Student: The nanobody covers a mostly helical surface of a RelE/ParE family toxin from Selenomonas, where hydrophobic side chains lie among charged ones.

The target is: MRYRLIVPAYVEAQIDACIAYIVQTLHNPDAARSVLDELVETYERLSCLPEAAPLCRDAYLRAKNYRIITLPHHHYLLIYRMEERIVYVVGFFHMRENYRDKL

The starting binder is: EVQLLESGGGLVQAGDSLRLSCAASGRTFSRYMMGWFRQAPGKEREFVAAISNIEDKTYYADSVKGRFTISRDNAKNTVYLQMNSLKPEDTAIYYCAALPIALASLRQNPELYQYWGQGTQVTVSS

Here is the predicted structure of the unmutated complex.
Amino acid sequence: MRYRLIVPAYVEAQIDACIAYIVQTLHNPDAARSVLDELVETYERLSCLPEAAPLCRDAYLRAKNYRIITLPHHHYLLIYRMEERIVYVVGFFHMRENYRDKL
Amino acid sequence: EVQLLESGGGLVQAGDSLRLSCAASGRTFSRYMMGWFRQAPGKEREFVAAISNIEDKTYYADSVKGRFTISRDNAKNTVYLQMNSLKPEDTAIYYCAALPIALASLRQNPELYQYWGQGTQVTVSS
């Protein structure tokens, strides 16, 4: 059973900025490709079993029913919410960002 | 898994037009950024055009701007490259490529595209 995954344009821009930084500033296209591969895998996991990931620990984000899923081998995460059979991605962040203030 | 298959290549004369098609497999085609690249003998693969997951956002190499038009049909999972006013310098193998995460600022980086077609030969005689 599959969920419809919605990734808004502003989230795509967050990802673009991150990957561009890895490629253009850090000069590490191999790492950029690895992050992209894990994002694709994570999108598939969200399409199949989005309820497996926990609610955010932060009380403000948890009150919005936001869930958090981390990339397996990179320090990045997605924040998302569920509504019936739809998964809405609300942000893409590095783990060390103060993402709570940006949501 | 995505499989890409180009078609529509051939031998034409300078000034002619040609339309390339790229059929894609996959349920998430509408989220992909699609690109066309080309490689002439003895040269590096170069960016030609890209179209984002929003059909109104297209990107072109300077050498083809105004002559080539990229488009997509999400219902048919197909990307097109309309090539007008062809020149001998356009002679190359043309490759369709897919980027499952739209990366508009990195559209010209072939190493980031995950899926590639086998290519279709376009030859433009003078």

How do they meet?

Tutor: Mainly through the binder's CDR3 loop, which lies across target residues from Ile15 to Tyr43. Numbering is sequential along each chain, with no antibody scheme. Every structure and every effect on binding here is a computational judgment of a predicted interface, not a measurement.

Student: The binder's Arg31, in CDR1, grazes target Leu5, while Gln114, in CDR3, rests on target Arg33 and hydrogen-bonds to Asp37. Do R31N and Q114R together impair binding?

Tutor: No, predicted binding is left intact. Asn31 makes no lasting contact, and Arg114 forms a salt bridge with target Asp37, perhaps just trading one polar interaction for another. The starting design remains our template, the best design so far, on which each variant is built.

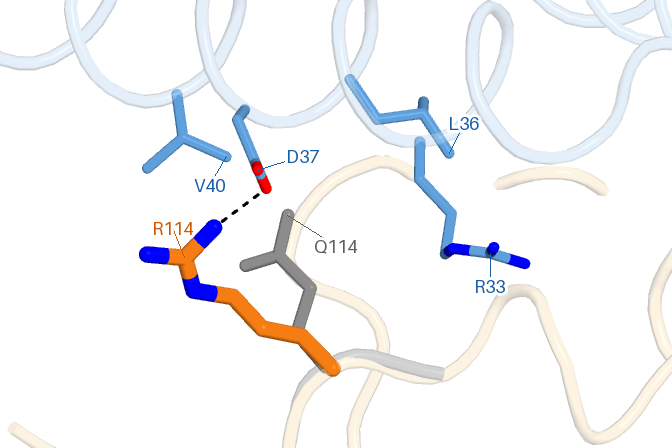
Q114R is shown with the old side chain gray, the new one orange, and target residues including Arg33 and Asp37 blue. In every panel, a dashed line is a polar contact in that particular model; the text goes by what most predictions agree on, which may be fewer bonds.

Student: Leu103, in CDR3, nestles among the target's Ile15, Asp16, Ile19 and Leu36. Is it true that L103F would leave binding unaffected?

Tutor: No, predicted binding would drop sharply. The variant has no reliably modelled pose, so I can only infer that the ring is too bulky for this site. Leucine stays.

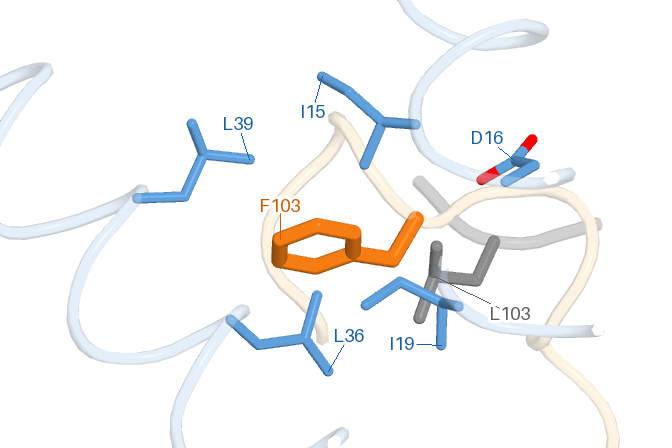
L103F is shown with target Ile15, Asp16, Ile19 and Leu36.

Student: Ser105, in CDR3, hydrogen-bonds to target Asp16 through both backbone and side chain. Should S105M go into affinity maturation?

Tutor: No, it is predicted to undermine binding. Methionine keeps the backbone bond and lies against target Asp16 and Ala20, but that apparently cannot replace the hydroxyl's hydrogen bond. Binder Leu103 also loses target Ile15.

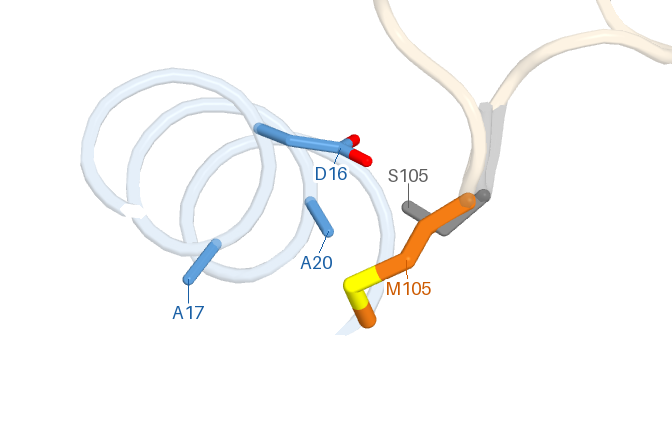
S105M is shown with target Asp16, Ala17 and Ala20.

Student: Pro100, in CDR3, sits on target Val40, and binder Arg31 skims target Leu5. Does P100V with R31N impair binding?

Tutor: No, computed binding is about the same, so the template stands. Val100 reaches target Val40 and Tyr43, while neighbouring Ile101 loses both, and Asn31 has no stable partner. The contacts seem redistributed with little net gain.

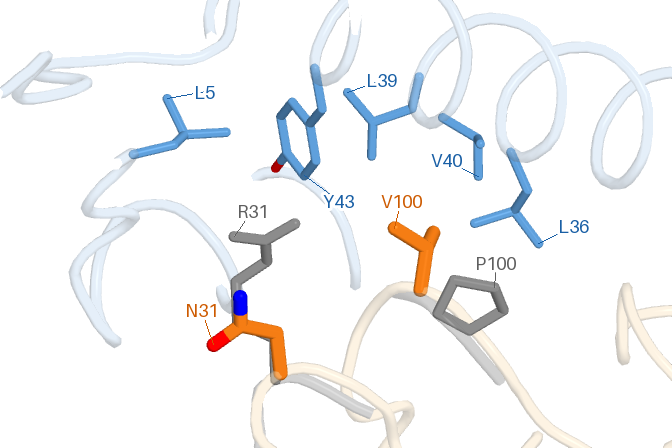
P100V and R31N are shown with target Leu5, Val40 and Tyr43.

Student: Leu106, in CDR3, covers the target's Ile19, Ala20, Val23 and Gln24. Would L106F leave binding unaffected?

Tutor: No, binding is expected to fall. Phenylalanine keeps those partners except Gln24, but binder Leu112 comes away from target Val23 and Leu36. The larger ring may disturb the packing beside it, and it is not kept.

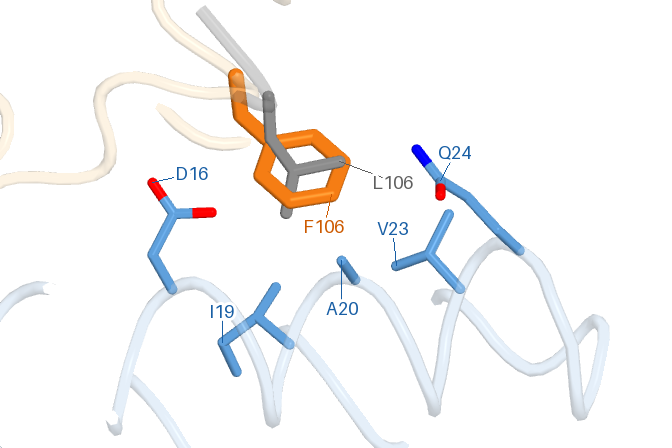
L106F is shown with target Ile19, Ala20, Val23 and Gln24.

Student: So Leu112, also in CDR3, touches target Leu36 and shares Val23 with binder Leu106. Should L106I and L112A go forward together?

Tutor: No, the pair badly undermines predicted binding. Ile106 holds only target Ile19 and Ala20, and Ala112 hardly reaches Leu36. Uncovering Val23 is a plausible cause, though I cannot divide the blame between the edits.

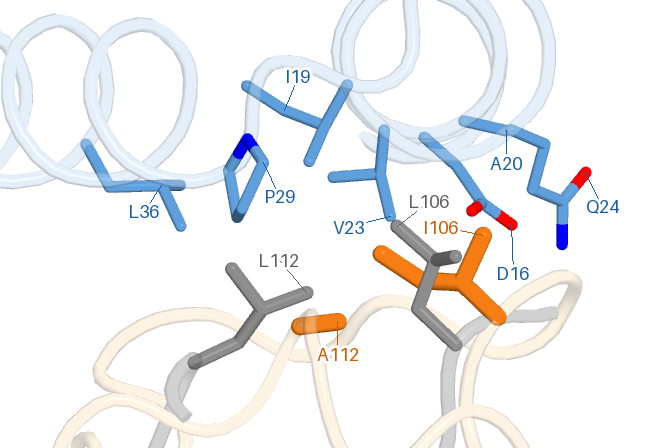
L106I and L112A are shown with target Ile19, Ala20, Val23 and Leu36.

Student: Ala102, in CDR3, brushes target Glu12, while binder Leu106 lies on the patch around target Ile19. Does A102V with L106D impair binding?

Tutor: Yes, modelled binding is severely impaired, and neither edit stays. Val102 settles against target Glu12. Asp106 hydrogen-bonds to target Gln24, but gives up the hydrophobic contacts and brings a negative charge near Asp16. That looks the likelier culprit, although this variant does not isolate it.

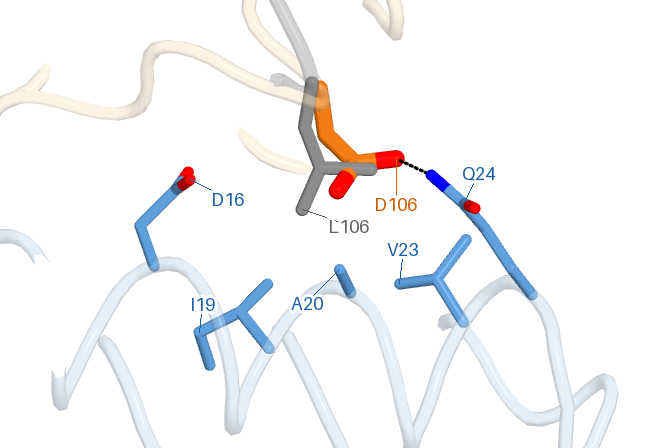
L106D is shown with target Asp16, Ile19, Val23 and Gln24.

Student: The backbone of Ala104, in CDR3, hydrogen-bonds to target Asp16. Is it true that A104P would leave binding unaffected?

Tutor: No, predicted binding would rise, and this variant becomes the template. Proline has no amide hydrogen to donate and instead rests against Asp16. Binder Ile54 gains contact with target Glu12, while binder Leu112 loses target Leu36. Proline restricts the backbone, so it may hold the loop in a suitable shape, outweighing the lost bond.

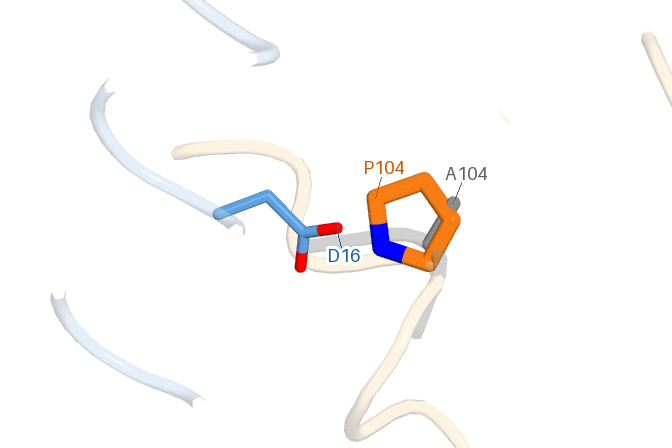
A104P is shown with target Asp16.

Student: In this template, binder Leu103 contacts target Asp16, Ile19 and Leu36. Should L103Y join the maturation round?

Tutor: No, it is predicted to weaken binding greatly. Tyrosine only grazes Asp16, and binder Asn53 loses its hydrogen bond to target Glu12. Together with phenylalanine, this suggests a site that fits leucine but has no room for an aromatic ring.

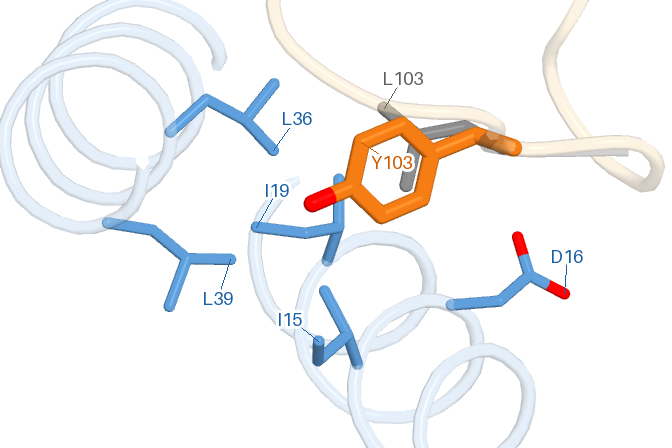
L103Y is shown with target Asp16, Ile19 and Leu36.

Student: Binder Leu106 still spans target Ile19, Ala20, Val23 and Gln24, and Tyr113, in CDR3, just reaches target Arg33. Does L106I with Y113Q impair binding?

Tutor: Yes, heavily, in the prediction, so both are dropped. The binder shifts on the target, Ile106 ends up against target Leu36, and Gln113 has no consistent contact. Isoleucine's branching may fit poorly, or tyrosine may support the loop. Both variants with L106I carry a second edit, so its own effect is uncertain.

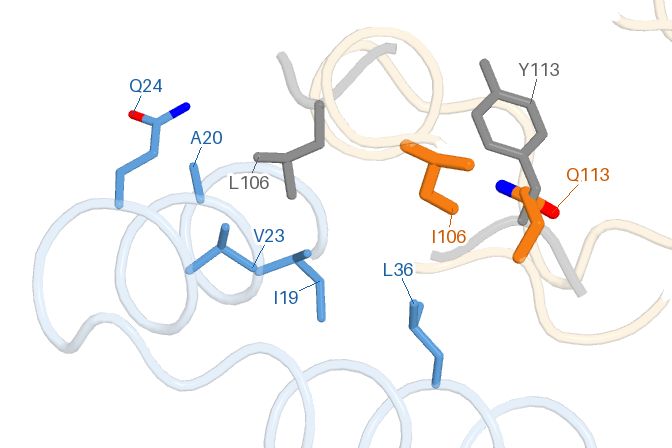
L106I and Y113Q are shown with target Ile19, Val23 and Leu36.

Student: Returning to binder Pro100, which rests on target Val40, would P100F leave binding unaffected?

Tutor: No, computed binding would drop, so proline stays. Phenylalanine touches target Val40 and Tyr43, and binder Arg31 gains a hydrogen bond to the backbone of target Leu5. These contacts don't explain the loss. Since valine seems tolerated, the ring's size may be the trouble.

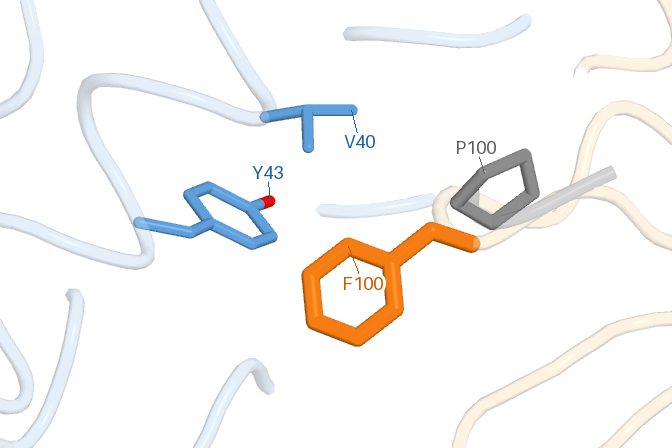
P100F is shown with target Val40 and Tyr43.

Student: Binder Ala102 lightly touches target Glu12 and Asp16, and binder Gln114 now only leans on target Arg33. Should A102P and Q114R go into maturation?

Tutor: Yes, together they boost predicted binding, and both join A104P in the template. Pro102 sits against target Glu12, and Arg114 makes a salt bridge with target Asp37. Another proline may steady the loop further. Q114R brings no clear gain alongside R31N, but that is a different background, so the credit here belongs to the pair.

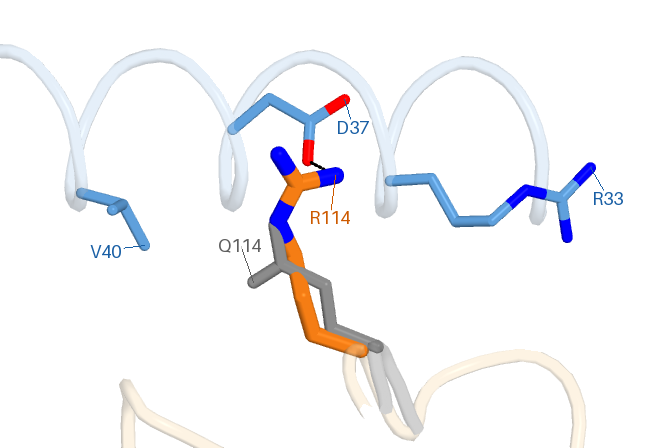
Q114R is shown with target Arg33, Asp37 and Val40.

Student: Ile101, in CDR3, tucks among target Leu36, Leu39, Val40 and Tyr43, and binder Ser105 hydrogen-bonds to target Asp16. Does I101T with S105D impair binding?

Tutor: Yes, predicted binding is impaired, and the template holds. Thr101 contacts only target Ile15 and Leu39. Asp105 loses the bonds to target Asp16 and merely brushes Gln24. Reduced hydrophobic cover, repulsion between the aspartates, or both could be responsible.

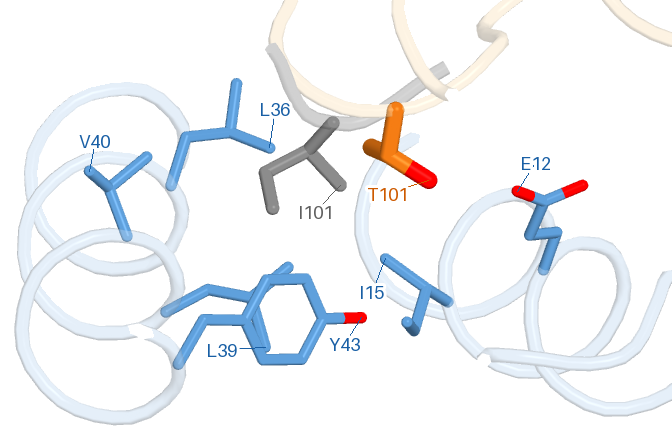
I101T is shown with target Ile15, Leu36, Leu39, Val40 and Tyr43.

Student: Ile54, in CDR2, lies against target Ala9. Is it true that I54A would leave binding unaffected?

Tutor: Yes, essentially unaffected in the prediction. Alanine makes no persistent contact, which suggests that touching Ala9 contributes little. With nothing gained, the template keeps isoleucine.

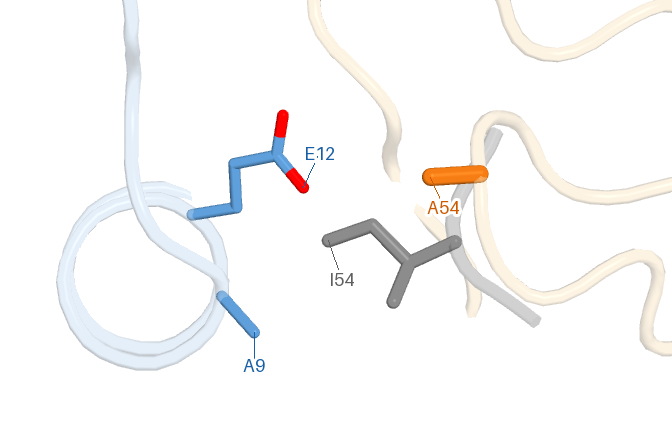
I54A is shown with target Ala9 and Glu12.

Student: Binder Arg31 now skims target Leu5, Glu12 and Tyr43, while binder Leu106 covers its patch from target Ile19 to Gln24. Should R31L and L106K go forward?

Tutor: No, they are expected to undermine binding severely. Leu31 only grazes target Leu5 and Tyr43. Lys106 forms a salt bridge with target Asp16 and touches Ala20, but leaves Ile19, Val23 and Gln24. The charge pair probably cannot repay the lost packing, though R31L may contribute too.

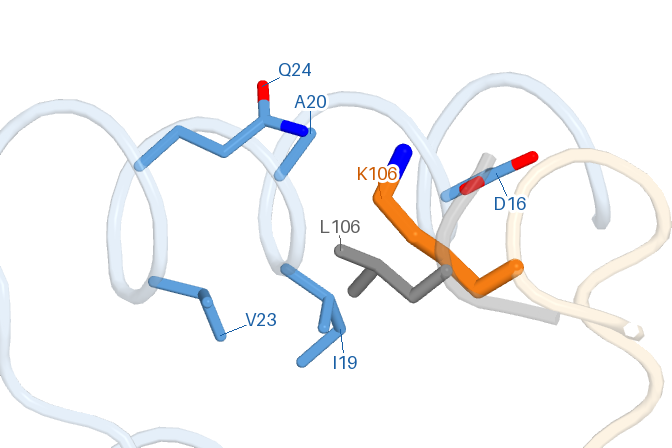
L106K is shown with target Asp16, Ile19, Ala20 and Val23.

Student: Binder Leu112 rests on target Val23. Does L112Y impair binding?

Tutor: Yes, modelled binding is impaired, so leucine stays. Tyrosine keeps Val23 and adds target Arg33, but binder Leu106 loses target Ala20. As with L106F, enlarging one of these leucines seems to unsettle the other.

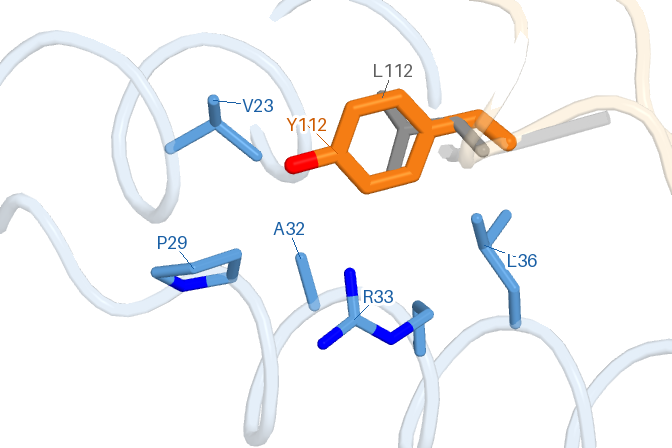
L112Y is shown with target Val23, Arg33 and Leu36.

Student: Which design comes out best overall?

Tutor: The one carrying A102P, A104P and Q114R. Its predicted binding is far better than the starting design's, and its interface is modelled with confidence.

Its sequence is: EVQLLESGGGLVQAGDSLRLSCAASGRTFSRYMMGWFRQAPGKEREFVAAISNIEDKTYYADSVKGRFTISRDNAKNTVYLQMNSLKPEDTAIYYCAALPIPLPSLRQNPELYRYWGQGTQVTVSS

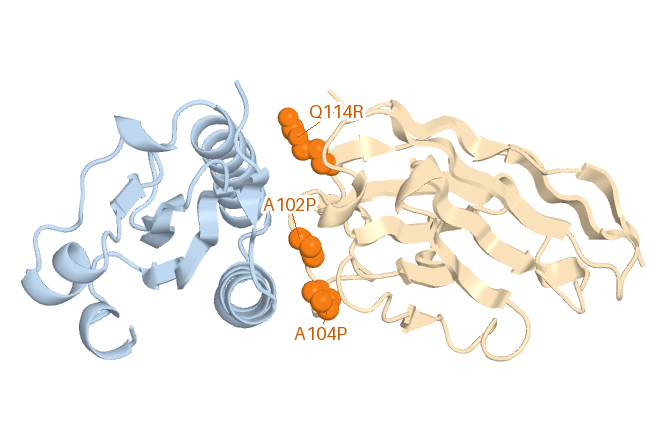
The whole final complex is shown with the target pale blue, the binder pale orange, and side chains that differ from the start as orange spheres.

Student: What does this target want from a binder?

Tutor: The predictions favor medium-sized aliphatic side chains presented by CDR3. Binder Ile101 covers target Leu36, Leu39, Val40 and Tyr43, and binder Leu103 fits against target Ile19 and Leu36. Binder Leu106 spans target Ile19, Ala20, Val23 and Gln24, with binder Leu112 sharing Val23.

Around that core, they favor a small hydrogen-bond donor, Ser105, facing target Asp16. They also favor proline at binder position 104, and proline at 102 combined with Arg114, which pairs with target Asp37. The prolines plausibly help by stiffening the loop. Outside CDR3, binder Asn53 hydrogen-bonds to target Glu12 and binder Arg27 pairs with target Glu44, though no edit tests either. Positions 31 and 54 appear more forgiving.

The predictions argue against aromatic rings at binder positions 100, 103, 106 and 112, and against giving up the hydroxyl at 105. Paired edits also caution against either charge at 106 and against smaller side chains at 101 or 112. An added contact or salt bridge is not expected to help if it costs the close fit of the hydrophobic core.